# Fitting a nanobody to the helices of sigma-24

How does a binder cover a greasy patch surrounded by charges of both signs? That was the problem posed by this largely helical site on RNA polymerase subunit sigma-24 from Bacteroidota. Every structure and binding effect described here was computed, not measured.

Target sequence: MDTERYKYFLNSHSKLYRFALSLTKDIDDAKDIHQESLMKLWQLRDEWTNWENFEAYAMRIVRNTFLNHSRKKSSQRYTALEDITEDLLPNDTDREMILTDLRMRFNALINKLPEMQRNILYLREIEEMEYKEISQILQITESQVKVYLFRGRQYLRNKMHGKR

Starting nanobody, the initial lead: QVQLVESGGALVQPGGSLRLSCAASGFAFFLTLMSWYRQAPGKEREWVAAISSFSGKTSYEDSVKGRFTISRDDARNTVYLQMNSLKPEDTAVYYCARSRLYSSAIPDYWGQGTQVTVSS

Computed backbone of the complex, before any changes:
């Protein structure tokens, strides 16, 4: 067992769950996708040392697992992204309320975008992944990543500029 | 790479004013909660003020309400803290901090800080 890759596997659980939640917008579906993806990752453990970027490959597995399940359910639930913070108990401080409001507004905006633009915005702006990693995760070219990201950023700036 | 660089700390007399600035880079500034914290000698770091990017909602610790104003300039990726009616108990190192949108309001990145000293 490669100790370094095993540490990556353990440390990626929360990031993989967050991505599953952003894709499904449903807590139960996200848990199912997350668990299935971890099982697939574990089954491939003998190949982990062959992966140049473990995290990008793991995120790709999450997306592919989601795509295999996506035709089973249609969802437009905003609450799915709000529950990403369940790893930290909610509190009633003014700061947490402001952050929750910002999160709800962002979710409402990106949910109006086509799936690819929404996923690219999430991976780039929220998870701060590099263009190369995003292209590997979403199985598109880096040129396509740049185009979708440009469109998504313009959309967000227009909607957030001068708005509440 | 994420960077937060504070500036504007100085020595000032009681009742005076200062404006702190925090230049941010390496992340989507317009998607974050930005905060100021402070740490007086021998004390734990405490929250001072926070501001959201989207609605511009603000919140302040009770002891600074009415005296401090937090603001942000998303075009310049900069957060400000205007401090008026300064008191000796405001003496501290002031830190700029960010909290990620899909995390808690507890900051995940901090600047190096800028020293504010209020004394005659």
């Amino acid at each position: 067992m490669d100790t370094e890759r095993y540490k990556y596997f353990l440390n990626s659980h929360s990031k993989l769950y967050r991505f599953a939640l952003s894709l499904t917008k449903d807590i139960d579906d996200a848990k199912d996708i997350h668990q299935e993806s971890l099982m697939k990752l574990w089954q491939l453990r003998d190949e982990w040392t062959n992966w140049e970027n473990f995290e990008a490959y793991a995120m790709r597995i999450v997306r592919n697992t989601f795509l295999n399940h996506s035709r089973k359910k249609s969802s437009q639930r905003y609450t799915a992204l709000e529950d990403i913070t369940e790893d930290l108990l909610p509190n009633d401080t003014d700061r947490e309320m402001i952050l929750t409001d910002l999160r709800m507004r962002f979710n409402a905006l990106i949910n109006k975008l086509p799936e690819m633009q929404r996923n690219i915005l999430y991976l780039r702006e929220i998870e701060e992944m590099e263009y190369k990693e995003i292209s590997q995760i979403l199985q598109i070219t880096e040129s396509q990543v740049k185009v979708y990201l440009f469109r998504g950023r313009q959309y967000l700036r227009n909607k957030m500029h001068g708005k509440r | 790479q994420v960077q937060l660089v504070e500036s504007g700390g100085a020595l000032v007399q009681p009742g005076g004013s200062l404006r702190l600035s925090c230049a941010a880079s390496g992340f989507a500034f317009f998607l974050t909660l930005m905060s100021w914290y402070r740490q007086a000698p021998g004390k734990e770091r405490e929250w001072v003020a926070a501001i959201s990017s989207f609605s511009g909602k603000t919140s302040y610790e009770d002891s600074v309400k009415g005296r401090f104003t937090i603001s942000r300039d998303d075009a310049r990726n900069t957060v400000y803290l205007q401090m008026n009616s300064l008191k000796p108990e405001d003496t501290a190192v002031y830190y700029c901090a960010r909290s990620r949108l899909y995390s808690s309001a507890i900051p995940d990145y901090w600047g190096q800080g800028t020293q504010v000293t209020v004394s005659s």

Numbering runs sequentially along each chain, not by an antibody scheme. All substitutions were in the nanobody.

Design 1. With K to S at position 57 and A to G at position 105, the binder likely ranked alongside the current lead. In CDR2, S57 gave up a salt bridge to target D101 but also removed a like charge near target R105, possibly an offsetting benefit. In CDR3, G105 lost packing and a backbone hydrogen bond to target E96.

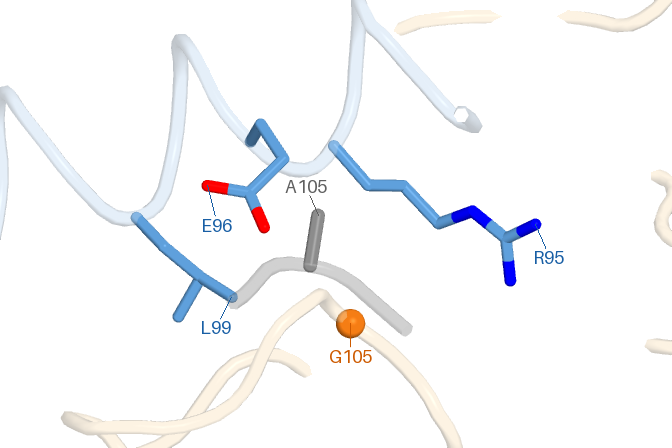
A to G at position 105 (old side chain gray, new orange), with target R95, E96 and L99 in blue. Here and below, any dashes link polar atoms that lie close in one sampled model; the text follows the consensus of the predictions, so the two can differ.

Design 2. The predicted interface for S to D at position 55 and S to N at position 104 was about as good as the current lead's. D55 in CDR2 paired with target R105 but sat near target D101, so attraction and repulsion may have cancelled. Position 104 in CDR3 remained peripheral.

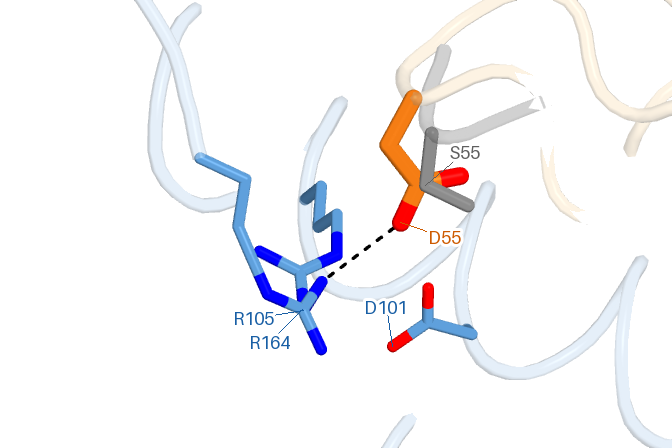
S to D at position 55, with target D101 and R105.

Design 3. Against the current lead, L to D at position 33 and S to P at position 104 lost heavily on predicted binding. No reliable pose emerged. L33 in CDR1 had rested against target I98 and L99, probably poor company for a carboxylate, though proline may also have strained CDR3.

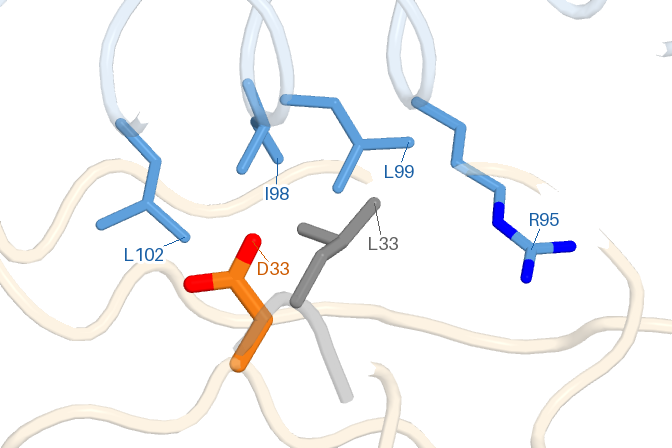
L to D at position 33, with target I98 and L99.

Design 4. With A to E at position 50 and Y to N at position 102, the binder likely ranked below the current lead. A50 in CDR2 had grazed target R95, while Y102 in CDR3 had met target R103, F106, N107 and I126. The new complex could not be modelled confidently, leaving the cause open.

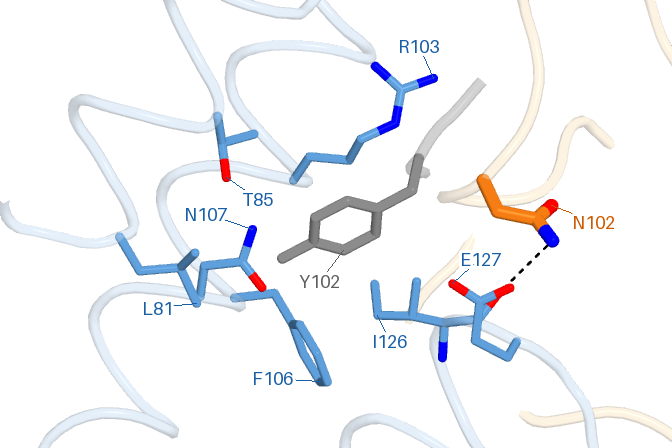
Y to N at position 102, with target R103, F106, N107 and I126.

Design 5. For S to D at position 55 and Y to V at position 102, the computed interface roughly equalled the current lead's. D55 again met mixed charges. The smaller V102 packed against target R18 and I126, suggesting that the aromatic ring was dispensable.

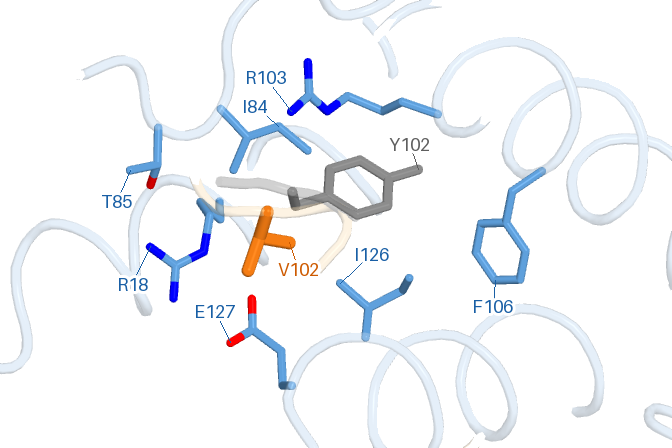
Y to V at position 102, with target R18 and I126.

Design 6. Against the current lead, Y to Q at position 102 and I to H at position 106 roughly tied on predicted binding. Of tyrosine's partners, Q102 kept only target I126, while H106, also in CDR3, merely brushed target E96.

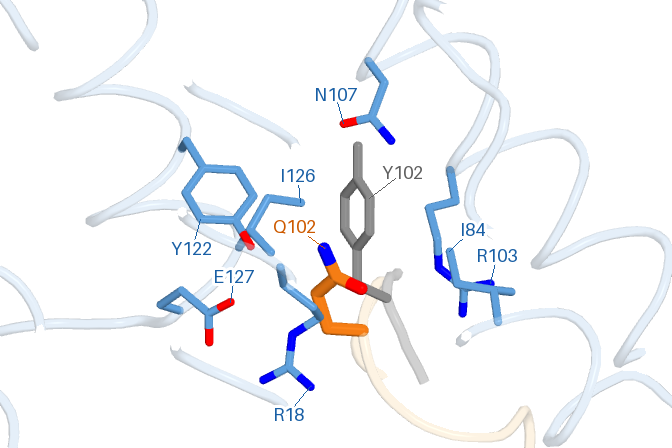
Y to Q at position 102, with target R103, N107 and I126.

Design 7. With L to E at position 33 and F to Y at position 54, the binder likely ranked far below the current lead. Its placement was uncertain. An acid again replaced the nonpolar L33, but F54 in CDR2 had nestled among target L102, R105, L109 and M160, where an added hydroxyl might also have been costly.

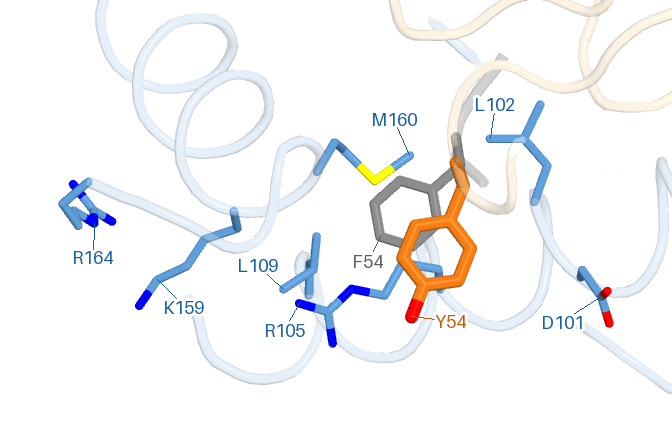
F to Y at position 54, with target L102, R105, L109 and M160.

Design 8. The modelled interface for L to I at position 31 and A to G at position 105 was better than the current lead's, and both substitutions were kept. I31 in CDR1 retained target F106 and E125 and traded target M160 for I126. G105 again lost its hydrogen bond. Isoleucine's branching may have fitted better, but neither substitution was tested alone.

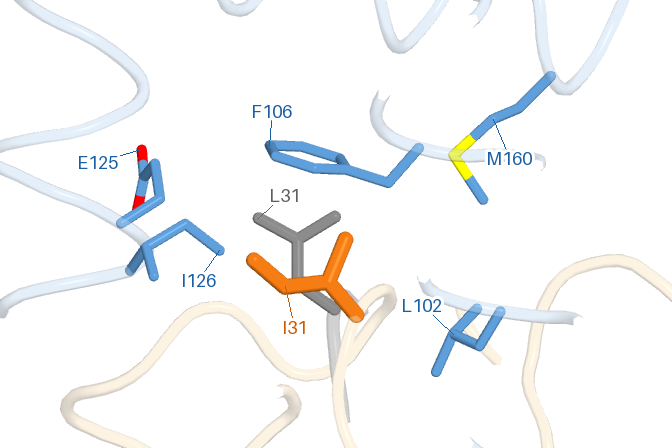
L to I at position 31, with target F106, E125, I126 and M160.

Design 9. Against the current lead, T to R at position 32 and S to G at position 103 won on predicted binding, and both were carried forward. Where threonine had skimmed target L102, R32 reached from CDR1 to hydrogen-bond with the backbone of target E125 and pair with target E128. G103 in CDR3 preserved a backbone hydrogen bond to target R103. Matching the acidic edge plausibly contributed.

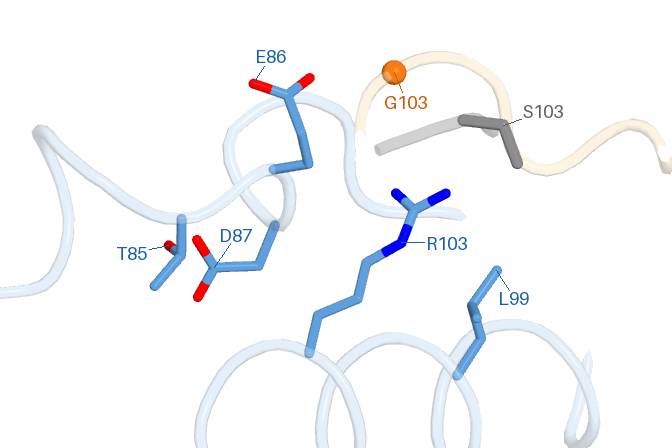
S to G at position 103, with target L99 and R103.

Design 10. With T to I at position 58 and G to M at position 103, the binder likely ranked below the current lead. Position 58 in CDR2 stayed marginal. M103 lost the hydrogen bond to target R103, and binder R32 lost its bond to target E125, suggesting that added bulk disturbed the fit.

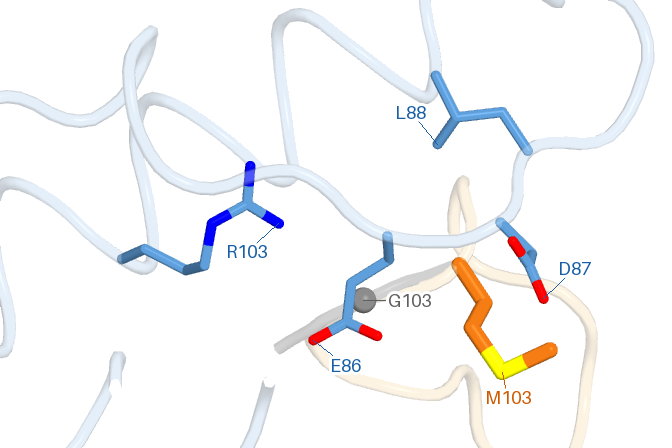
G to M at position 103, with target E86, D87 and R103.

Design 11. The predicted interface for S to G at position 52 and Y to S at position 102 was about level with the current lead's. Position 52 in CDR2 made little contact either way. S102 surrendered packing against target R18 and I126, perhaps offset by a new salt bridge from binder R32 to target E125.

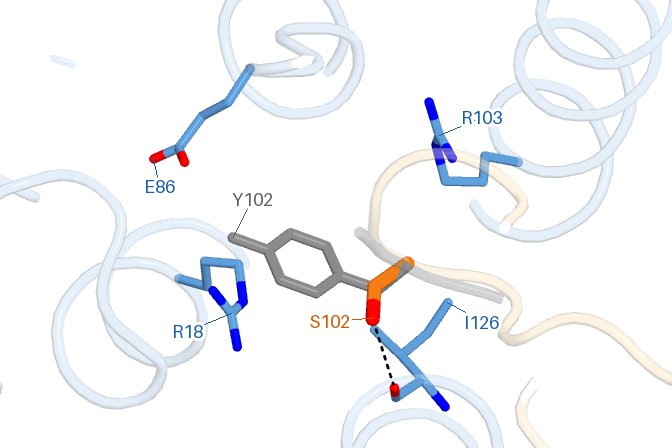
Y to S at position 102, with target R18, R103 and I126.

Design 12. Against the current lead, L to I at position 101 and Y to G at position 102 lost on predicted binding. I101 in CDR3 kept leucine's partners and added target L102 and R103, whereas G102 shed tyrosine's packing. Serine had shed it too without a net penalty, so contacts alone did not explain the result.

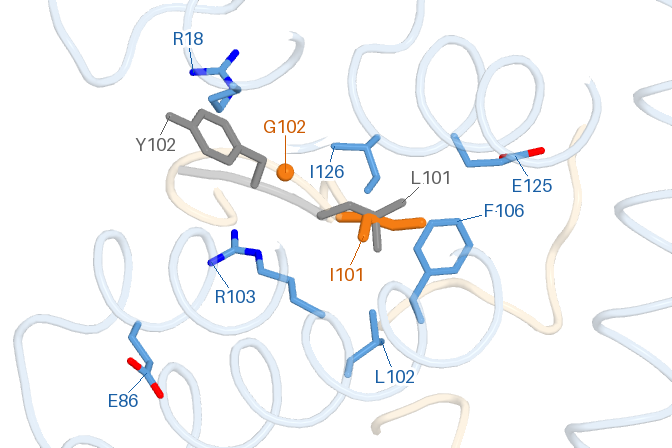
L to I at position 101 and Y to G at position 102, with target R18, F106 and I126.

Design 13. With S to E at position 52 and R to G at position 100, the binder likely ranked far below the current lead. E52 pressed against the nonpolar target I98, G100 lost a backbone hydrogen bond to target R103, and binder Y37 lost its bond to target R95. A poorly hydrated acid or a looser CDR3 could have been responsible.

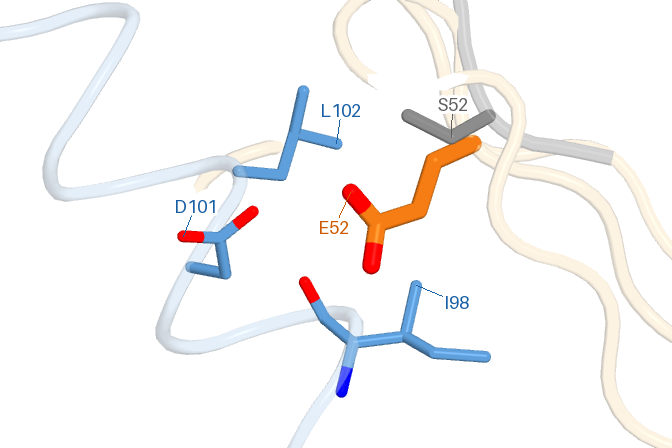
S to E at position 52, with target I98, D101 and L102.

Design 14. For R to S at position 32 and Y to T at position 102, the computed interface was worse than the current lead's. The short S32 lost arginine's links to target E125 and E128, while T102 still packed against target I126. Earlier tolerance at 102 made the missing arginine the likelier explanation.

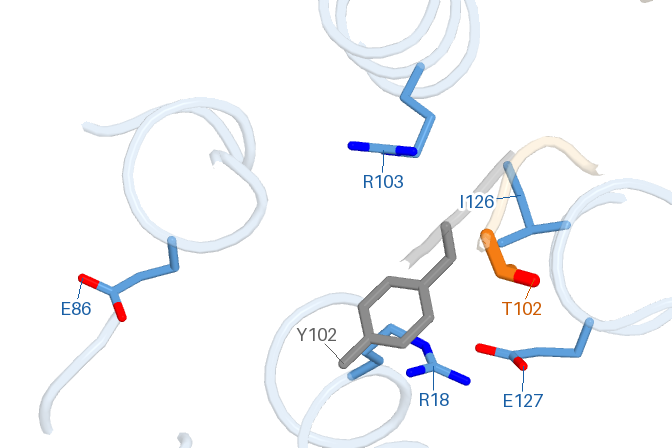
Y to T at position 102, with target R18, I126 and E127.

Design 15. Against the current lead, S to G at position 53 and G to A at position 105 won on predicted binding, and both were kept. G53 in CDR2 only grazed target L102. The restored A105 packed against target R95 and regained its backbone hydrogen bond to target E96. Alanine may have steadied the loop, although glycine had featured in an earlier gain.

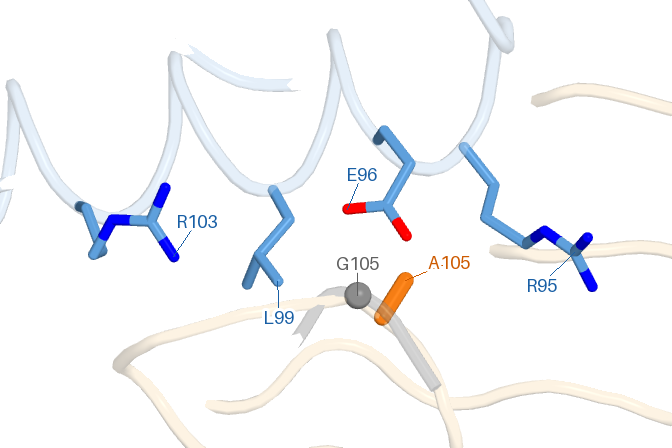
G to A at position 105, with target R95 and E96.

Design 16. With I to W at position 31 and G to I at position 53, the binder likely ranked below the current lead. I53 stayed peripheral, while W31 spread across target L102, F106, L109 and M160. Binder F30 and F54 both lost packing, suggesting that the large ring crowded its neighbors.

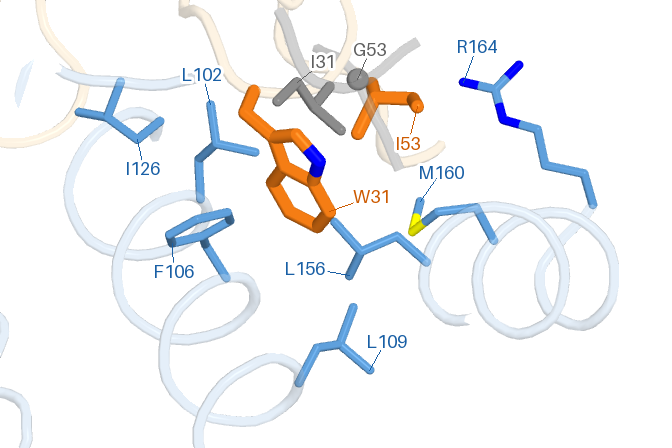
I to W at position 31 and G to I at position 53, with target L102, F106, L109 and M160.

Design 17. The modelled interface for K to S at position 57 and S to Y at position 59 was worse than the current lead's. S57 lost the salt bridge to target D101, Y59 in CDR2 met target I98 instead of D94, and binder Y37 lost its hydrogen bond. Since S57 had appeared in a tie, tyrosine's bulk may have mattered.

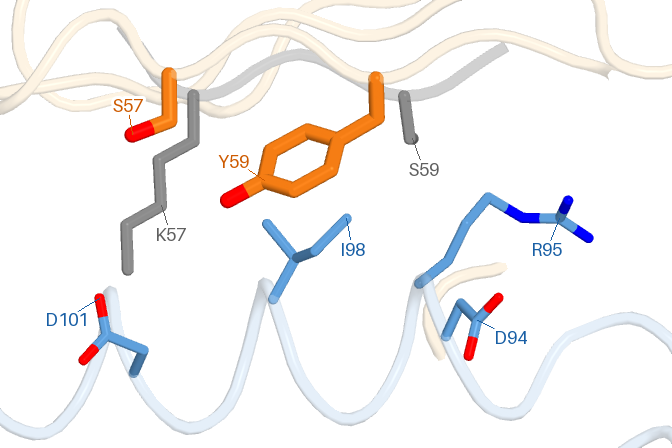
S to Y at position 59 and K to S at position 57, with target D94, R95, I98 and D101.

Design 15 was the best overall, predicted to bind far better than the start, with moderate confidence in its interface. It differed from the start by carrying I31, R32, G53 and G103.

Final sequence: QVQLVESGGALVQPGGSLRLSCAASGFAFFIRLMSWYRQAPGKEREWVAAISGFSGKTSYEDSVKGRFTISRDDARNTVYLQMNSLKPEDTAVYYCARSRLYGSAIPDYWGQGTQVTVSS

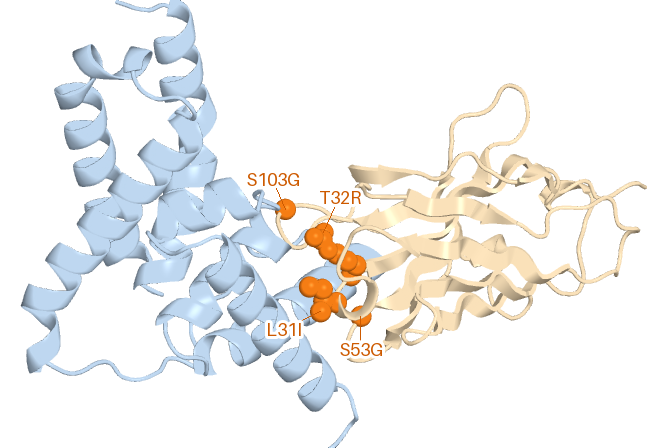
The final complex, with the target pale blue, the binder pale orange and side chains that differ from the start as orange spheres.

The predictions favored a nonpolar center on the binder: F30, I31, F54 and L101 covering the target patch formed by L102, F106, I126 and M160, with L33 against target L99. Around it they favored complementary charges, especially R32 near target E128, alongside R98, with K57 facing target D101. Small residues at 103 and 105 supplied backbone hydrogen bonds, and framework Y37 and W47 held target R95. Binder position 102 was more forgiving, with valine, glutamine and serine all appearing in ties.

Because substitutions came in pairs, the warnings are inferences. The predictions argued most strongly against acids at binder positions 33 and 52, beside nonpolar target surface. They also disfavored designs with extra bulk at 31, 59 or 103, or glycine at 100 or 102.